How can a small helical protein grip a surface that mixes exposed hydrocarbon with charged and polar groups? Covering the first is favorable, but the others need partners to replace the water they lose. The target here is a HEAT repeat domain-containing protein from Aquisalinus, and the binder is a 74-residue minibinder. All structures and binding outcomes are computed, and none were measured.

Target sequence: MLTDGWTKSEAEAILAGDNRTEMAQTLIAVTMSPPDLDWAQEICIRFARHEDDYLRGNAILGFGHIARVLGALDRKRVSPIVTAALSDPSPFVRSHAESACEDLAHFLGWPTRQAS

Starting binder, the first lead: MIVFEKKEKILELAKKYKVDKEQVLEIIDEKLEELEEEFEEIEKDENLNDGEKLFEMFQYVFVLIRRKNYKENQ

Predicted complex (target, then binder):
């Protein structure tokens, strides 16, 4: 688990491992306290395709955290990912995608669906 | 109530991730019924272990704080 004052190398080591709980908690930490935009969003882009819906959903929600903290995302890369997550086969991922879309609309001005 | 059972641990996570304690307390007070429903759904999720459930509960409180801020800025 990441401790206060963590480094990118420490976060990357956990994310390269196989402990789902620690990996998800790392996704939350790096998106709620992102040290820079490119690094944090690349992590979320990578994990947004993960087979495990717990990791995938938290990567999607992480875009919302980054948008709140840093006020920017790469729209061309991120918008299709979040939009697809609204129709993800996992209800966990769909719920997290709805929360992320609210953040993206509010903090970045992106047009997104709010509810079905 | 599950919300009150988890309250202290949620406040510990809020401190760790620098989420305002007063905003957490305020949202718990204002949205107790909604939080109780959501925490019940998280607690039932057999795909999550206890630590994972706690983090989902914490993140939902944070989402509600952000939703409240959206309304106030409109």
């Amino acid at each position: 688990m990441l401790t206060d004052g963590w480094t990118k190398s420490e976060a990357e080591a956990i994310l390269a491992g196989d402990n789902r709980t620690e990996m998800a908690q790392t996704l939350i930490a790096v998106t709620m306290s992102p040290p820079d935009l490119d690094w944090a969003q690349e992590i979320c882009i990578r994990f947004a395709r993960h087979e495990d819906d717990y990791l995938r959903g938290n990567a999607i929600l992480g875009f919302g955290h980054i948008a709140r903290v840093l006020g920017a995302l790469d729209r061309k890369r991120v918008s299709p990912i979040v939009t697809a997550a609204l129709s993800d086969p996992s209800p966990f991922v769909r719920s997290h995608a709805e929360s992320a879309c609210e953040d993206l609309a509010h903090f970045l001005g992106w047009p997104t669906r709010q509810a079905s | 109530m599950i919300v009150f059972e988890k309250k202290e641990k949620i406040l510990e996570l809020a401190k760790k991730y620098k989420v305002d304690k007063e905003q957490v307390l305020e949202i718990i007070d204002e949205k107790l019924e909604e939080l109780e429903e959501e925490f019940e759904e998280i607690e039932k999720d057999e795909n999550l272990n206890d630590g994972e459930k706690l983090f989902e509960m914490f993140q939902y409180v944070f989402v509600l704080i952000r939703r409240k801020n959206y309304k106030e800025n409109q």

Substitutions always refer to the binder, and each mutant is made from and compared with the current lead.

Problem. What does Q59H+R66Q+Y70Q, all in helix 3, do?

Solution. Predicted affinity decreases sharply. Position 59 loses the target's Asn58 and Leu61, while positions 66 and 70 give up a salt bridge and hydrogen bonds to its Asp103. Binder Arg67 picks up Asp103, apparently without compensating. The lead stays.

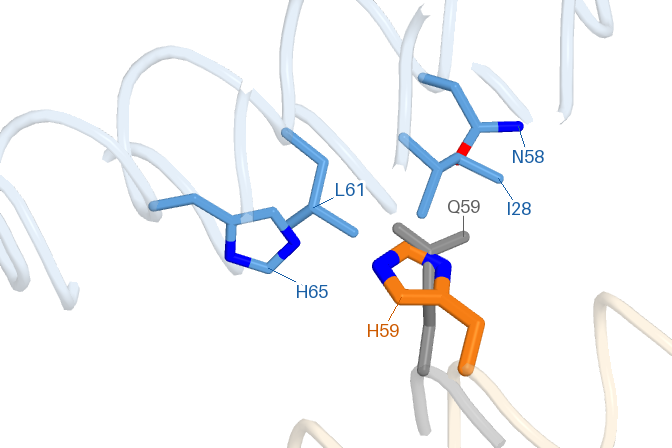
Q59H near target Ile28, Asn58, Leu61 and His65, with the old side chain gray, the new orange and target residues blue. Only one of the repeated predictions is pictured each time, with dashes for its possible hydrogen bonds; the text follows the consensus of the predictions, so the two can differ.

Problem. How does L48A+Y70K fare?

Solution. It is predicted to bind far more weakly and is dropped. Leu48, in a binder loop, normally rests on target Tyr54, and Tyr70 lies against target His106 and Phe107. Both substitutions remove packing surface, but without a reliable modelled pose the cause is uncertain.

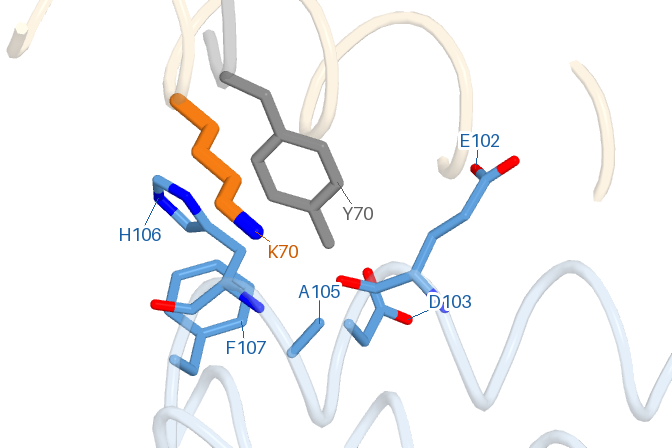
Y70K, overlaid on the earlier design's pose, near target Glu102, Asp103, His106 and Phe107.

Problem. What follows from F55A+E56Q+F62L in helix 3?

Solution. Predicted affinity is lower, so the lead stays. Ala55 only grazes target Ile28, Gln56 loses the hydrogen bonds to target Asn58 and His96, and Leu62 keeps only target Met32. Lost packing and lost polar partners could both contribute.

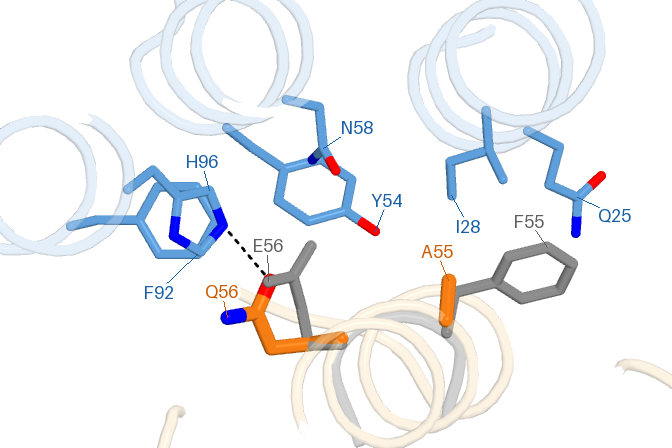
F55A and E56Q near target Gln25, Ile28, Tyr54, Asn58, Phe92 and His96.

Problem. What happens with the isomer swap L48I?

Solution. Predicted affinity falls steeply, and the mutant is discarded. Ile48 still meets target Tyr54, so that contact does not explain the result. Branching nearer the backbone may disturb the loop, since neighboring Asn47 loses its hydrogen bond to target Asp53.

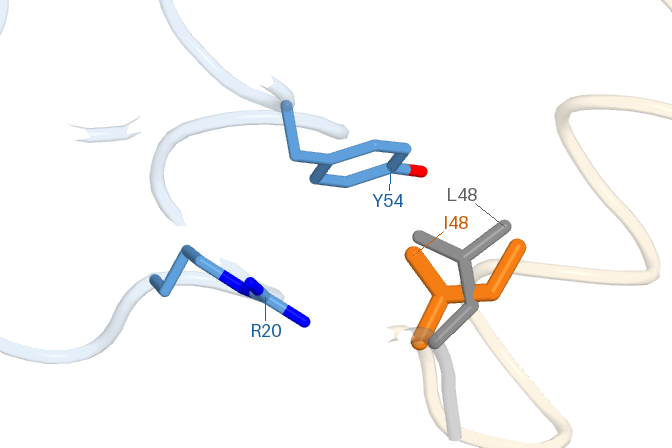
L48I near target Arg20 and Tyr54.

Problem. What does Y17F, in helix 1, do?

Solution. The mutant is predicted to bind more tightly and becomes the current lead. Phe17 keeps the target's Ala29 and Met32 and adds Ile28, while binder Lys16 and Phe55 gain target Met1. A plain aromatic ring seems well suited to this nonpolar patch.

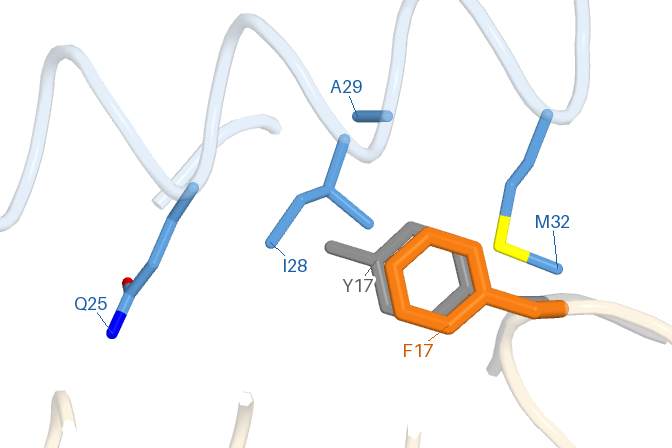
Y17F near target Gln25, Ile28, Ala29 and Met32.

Problem. How does E52H+Y70K, in helix 3, compare?

Solution. Predicted affinity is much lower, and no dependable pose emerges. The lead, which stays, uses Glu52 for a salt bridge to target Arg20 and a hydrogen bond to target Thr21. Histidine cannot supply that negative charge, but Y70K may also be responsible.

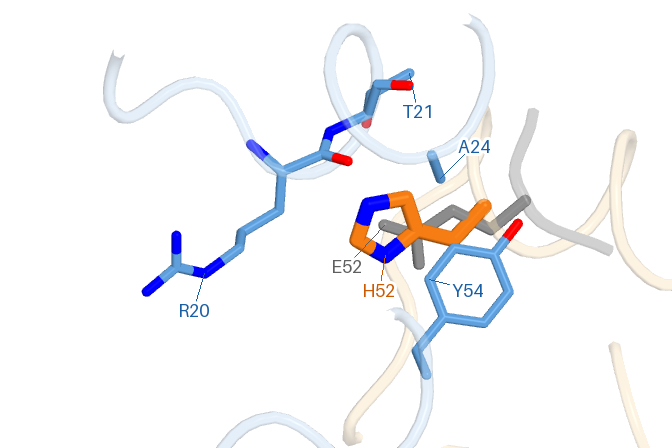
E52H near target Arg20, Thr21, Ala24 and Tyr54.

Problem. What comes of F17Y+G51A+Y70R?

Solution. This mutant is predicted to bind more weakly and is set aside. Tyr17 keeps its packing and hydrogen-bonds to target Gln25, while Ala51 merely brushes target Thr21. Arg70 retains target His106 but loses Asp103 and Phe107, one possible cost among the combined changes.

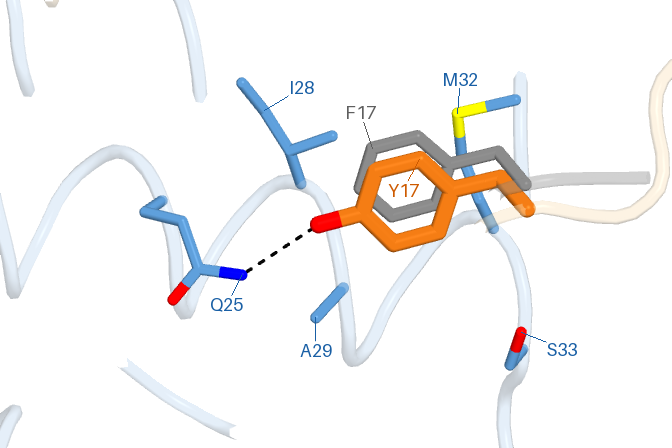
F17Y near target Gln25, Ile28, Ala29 and Met32.

Problem. What does Q59L do alone?

Solution. Predicted affinity is essentially unchanged, and the lead stays. Leucine gives up hydrogen bonds to target Asn58 and His65 but still sits against Ile28 and Leu61. Burying a nonpolar side chain may offset the lost bonds.

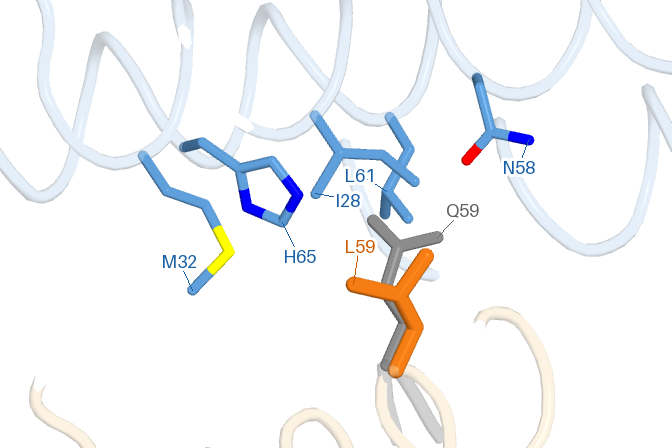
Q59L near target Ile28, Asn58, Leu61 and His65.

Problem. What is the effect of F17E?

Solution. Predicted affinity decreases, so Phe17 is kept. Glutamate reaches target Ala29 and Met32 but loses Ile28. A carboxylate probably pays to shed water beside side chains that offer it no partner.

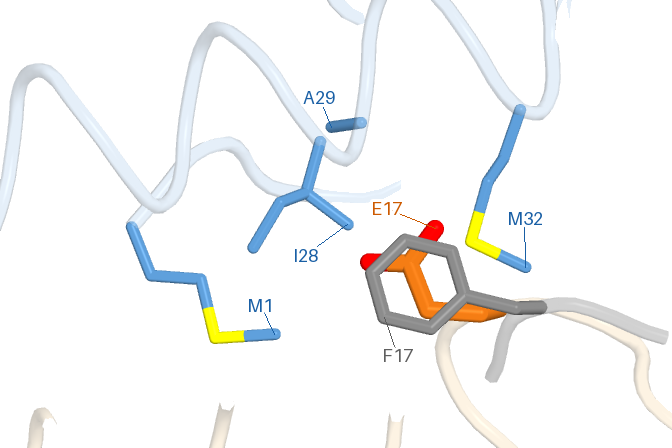
F17E near target Met1, Ile28, Ala29 and Met32.

Problem. How does Q59L+Y70R fare?

Solution. Predicted affinity increases, making this the current lead. Leu59 rests on target Ile28 and Leu61. Arg70 trades tyrosine's hydrogen bond and Phe107 packing for salt bridges to target Glu102 and Asp103, and binder Lys18 now pairs with target Asp4. Because Q59L alone was neutral, arginine appears to help in this setting, although it made no such bridges in F17Y+G51A+Y70R.

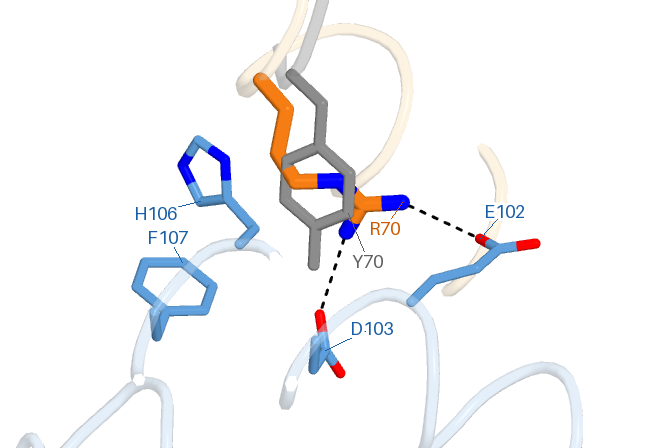
Y70R near target Glu102, Asp103, His106 and Phe107.

Problem. What does K16N+F17Y, in helix 1, do?

Solution. Predicted affinity holds about level, and the lead stays. Asn16 has less contact with target Met1, while Tyr17 preserves the ring's packing and hydrogen-bonds to the backbone of target Gln25. The hydroxyl thus seems tolerable here.

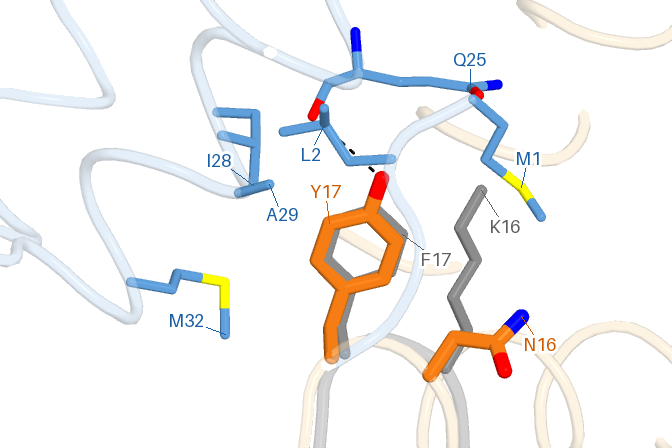
K16N and F17Y near target Met1, Gln25, Ile28, Ala29 and Met32.

Problem. What follows from E56D+L59R?

Solution. The pair is predicted to bind more weakly and is dropped. Asp56, perhaps too short, loses the target's Tyr54, Asn58 and His96. Arg59 takes over a hydrogen bond to His96 but leaves target Ile28 and brings a charge beside nonpolar Leu61.

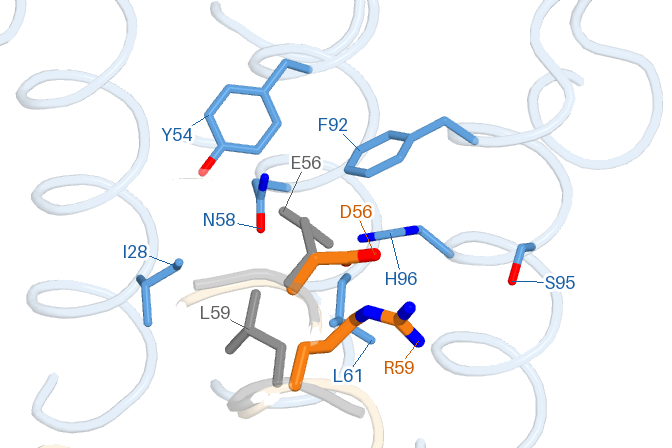
E56D and L59R near target Ile28, Tyr54, Asn58, Leu61 and His96.

Problem. How does L13F+G51E+F62H compare?

Solution. Predicted affinity is higher, and this becomes the current lead. Positions 13 (helix 1) and 51 (helix 3) had no steady contact. Now Phe13 leans on target Gln25, and Glu51 hydrogen-bonds to it while touching target Thr21. His62 keeps target Met32 but loses His65 and Arg68. The wider footprint may explain the gain, though no substitution is isolated.

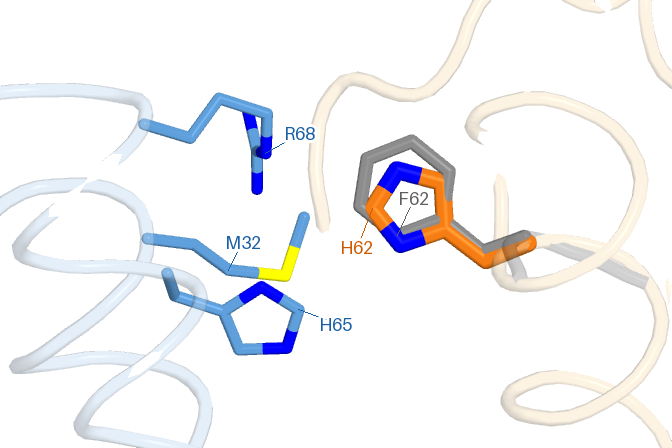
F62H near target Met32, His65 and Arg68.

Problem. What does K16D+F55W+L59V do?

Solution. Predicted affinity drops, so the lead stays. Asp16 still touches target Met1, Trp55 keeps its packing and adds a hydrogen bond to target Asn58, and Val59 exchanges target Ile28 for Leu61. These contacts do not readily explain the loss.

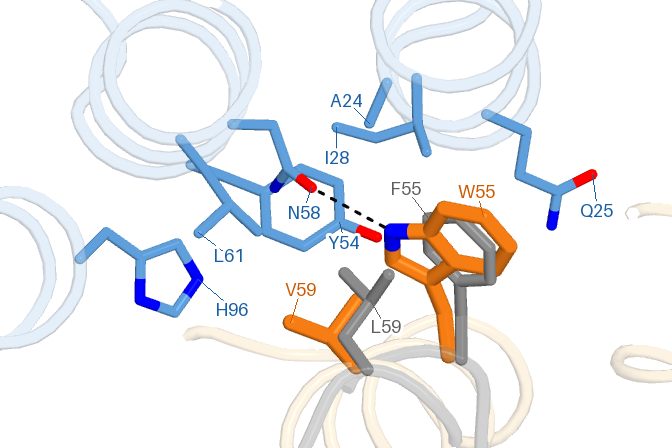
F55W and L59V near target Gln25, Ile28, Asn58 and Leu61.

Problem. What happens with F17H+V19M+E52W?

Solution. It is predicted to bind much more weakly and is discarded. The model cannot place it confidently, so any reason is tentative. His17 makes a packing ring more polar, Met19 enlarges a loop residue that skimmed target Met32, and Trp52 removes the charge paired with target Arg20.

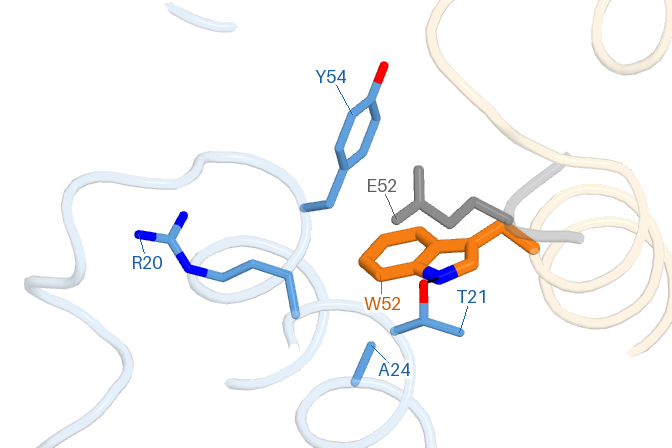
E52W near target Arg20, Thr21, Ala24 and Tyr54.

Problem. What does the reversion R70Y do?

Solution. Predicted affinity scarcely moves, and Arg70 stays. Tyrosine replaces the salt bridges with a hydrogen bond to target Asp103 and packing against Asp103, His106 and Phe107. In this background the two chemistries appear interchangeable.

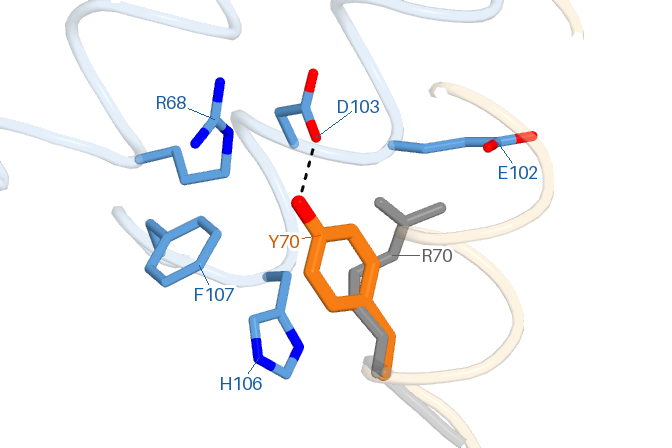
R70Y near target Glu102, Asp103, His106 and Phe107.

Problem. How does F55Y+R67Q+R70E fare?

Solution. Predicted affinity decreases greatly, and the lead stays. Tyr55 packs as before, but Gln67 reduces a salt bridge with target Glu102 to a hydrogen bond. Glu70 loses its bridges and puts negative charge beside target Asp103, so unfavorable electrostatics is a likely cause.

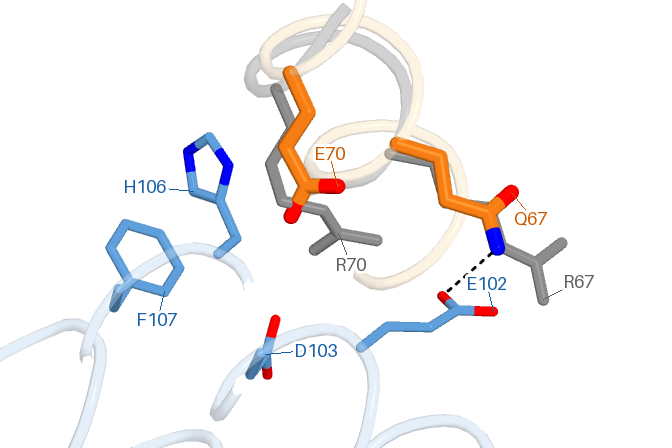
R67Q and R70E near target Glu102, Asp103, His106 and Phe107.

The best design overall carries L13F+Y17F+G51E+Q59L+F62H+Y70R. It has a confidently modelled interface and is predicted to bind far more tightly than the start.

Final binder: MIVFEKKEKILEFAKKFKVDKEQVLEIIDEKLEELEEEFEEIEKDENLNDEEKLFEMFLYVHVLIRRKNRKENQ

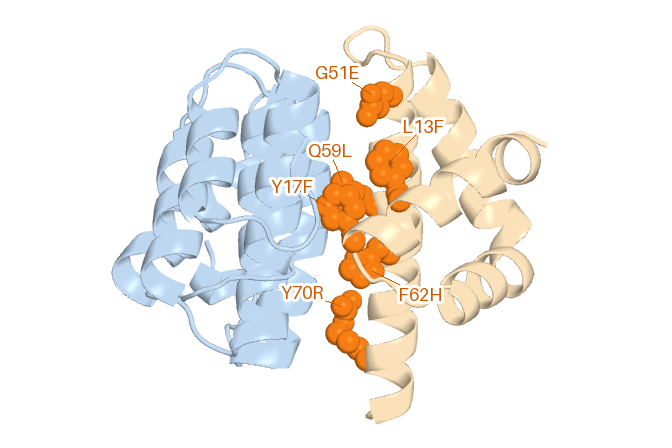
The final complex, with the target pale blue, the binder pale orange and side chains that differ from the start as orange spheres.

Against the target's nonpolar Ile28, Ala29 and Met32, the predictions favor an aromatic ring at binder position 17, preferably phenylalanine, supported by Phe55 and by leucine or glutamine at 59. On the polar side they favor keeping Glu52 for target Arg20 and Glu56 for target Asn58 and His96, with Leu48 on target Tyr54. Phe13 and Glu51 near target Gln25 are favored as a group with His62. The target's acidic Glu102 and Asp103 appear to want arginines at 66 and 67, and arginine or tyrosine at 70.

The predictions disfavor glutamate at 17 and isoleucine at 48. Less certainly, since these changes came only in combinations, they argue against replacing the glutamates at 52 and 56, changing Phe55, or putting lysine, glutamine or an acid at 70.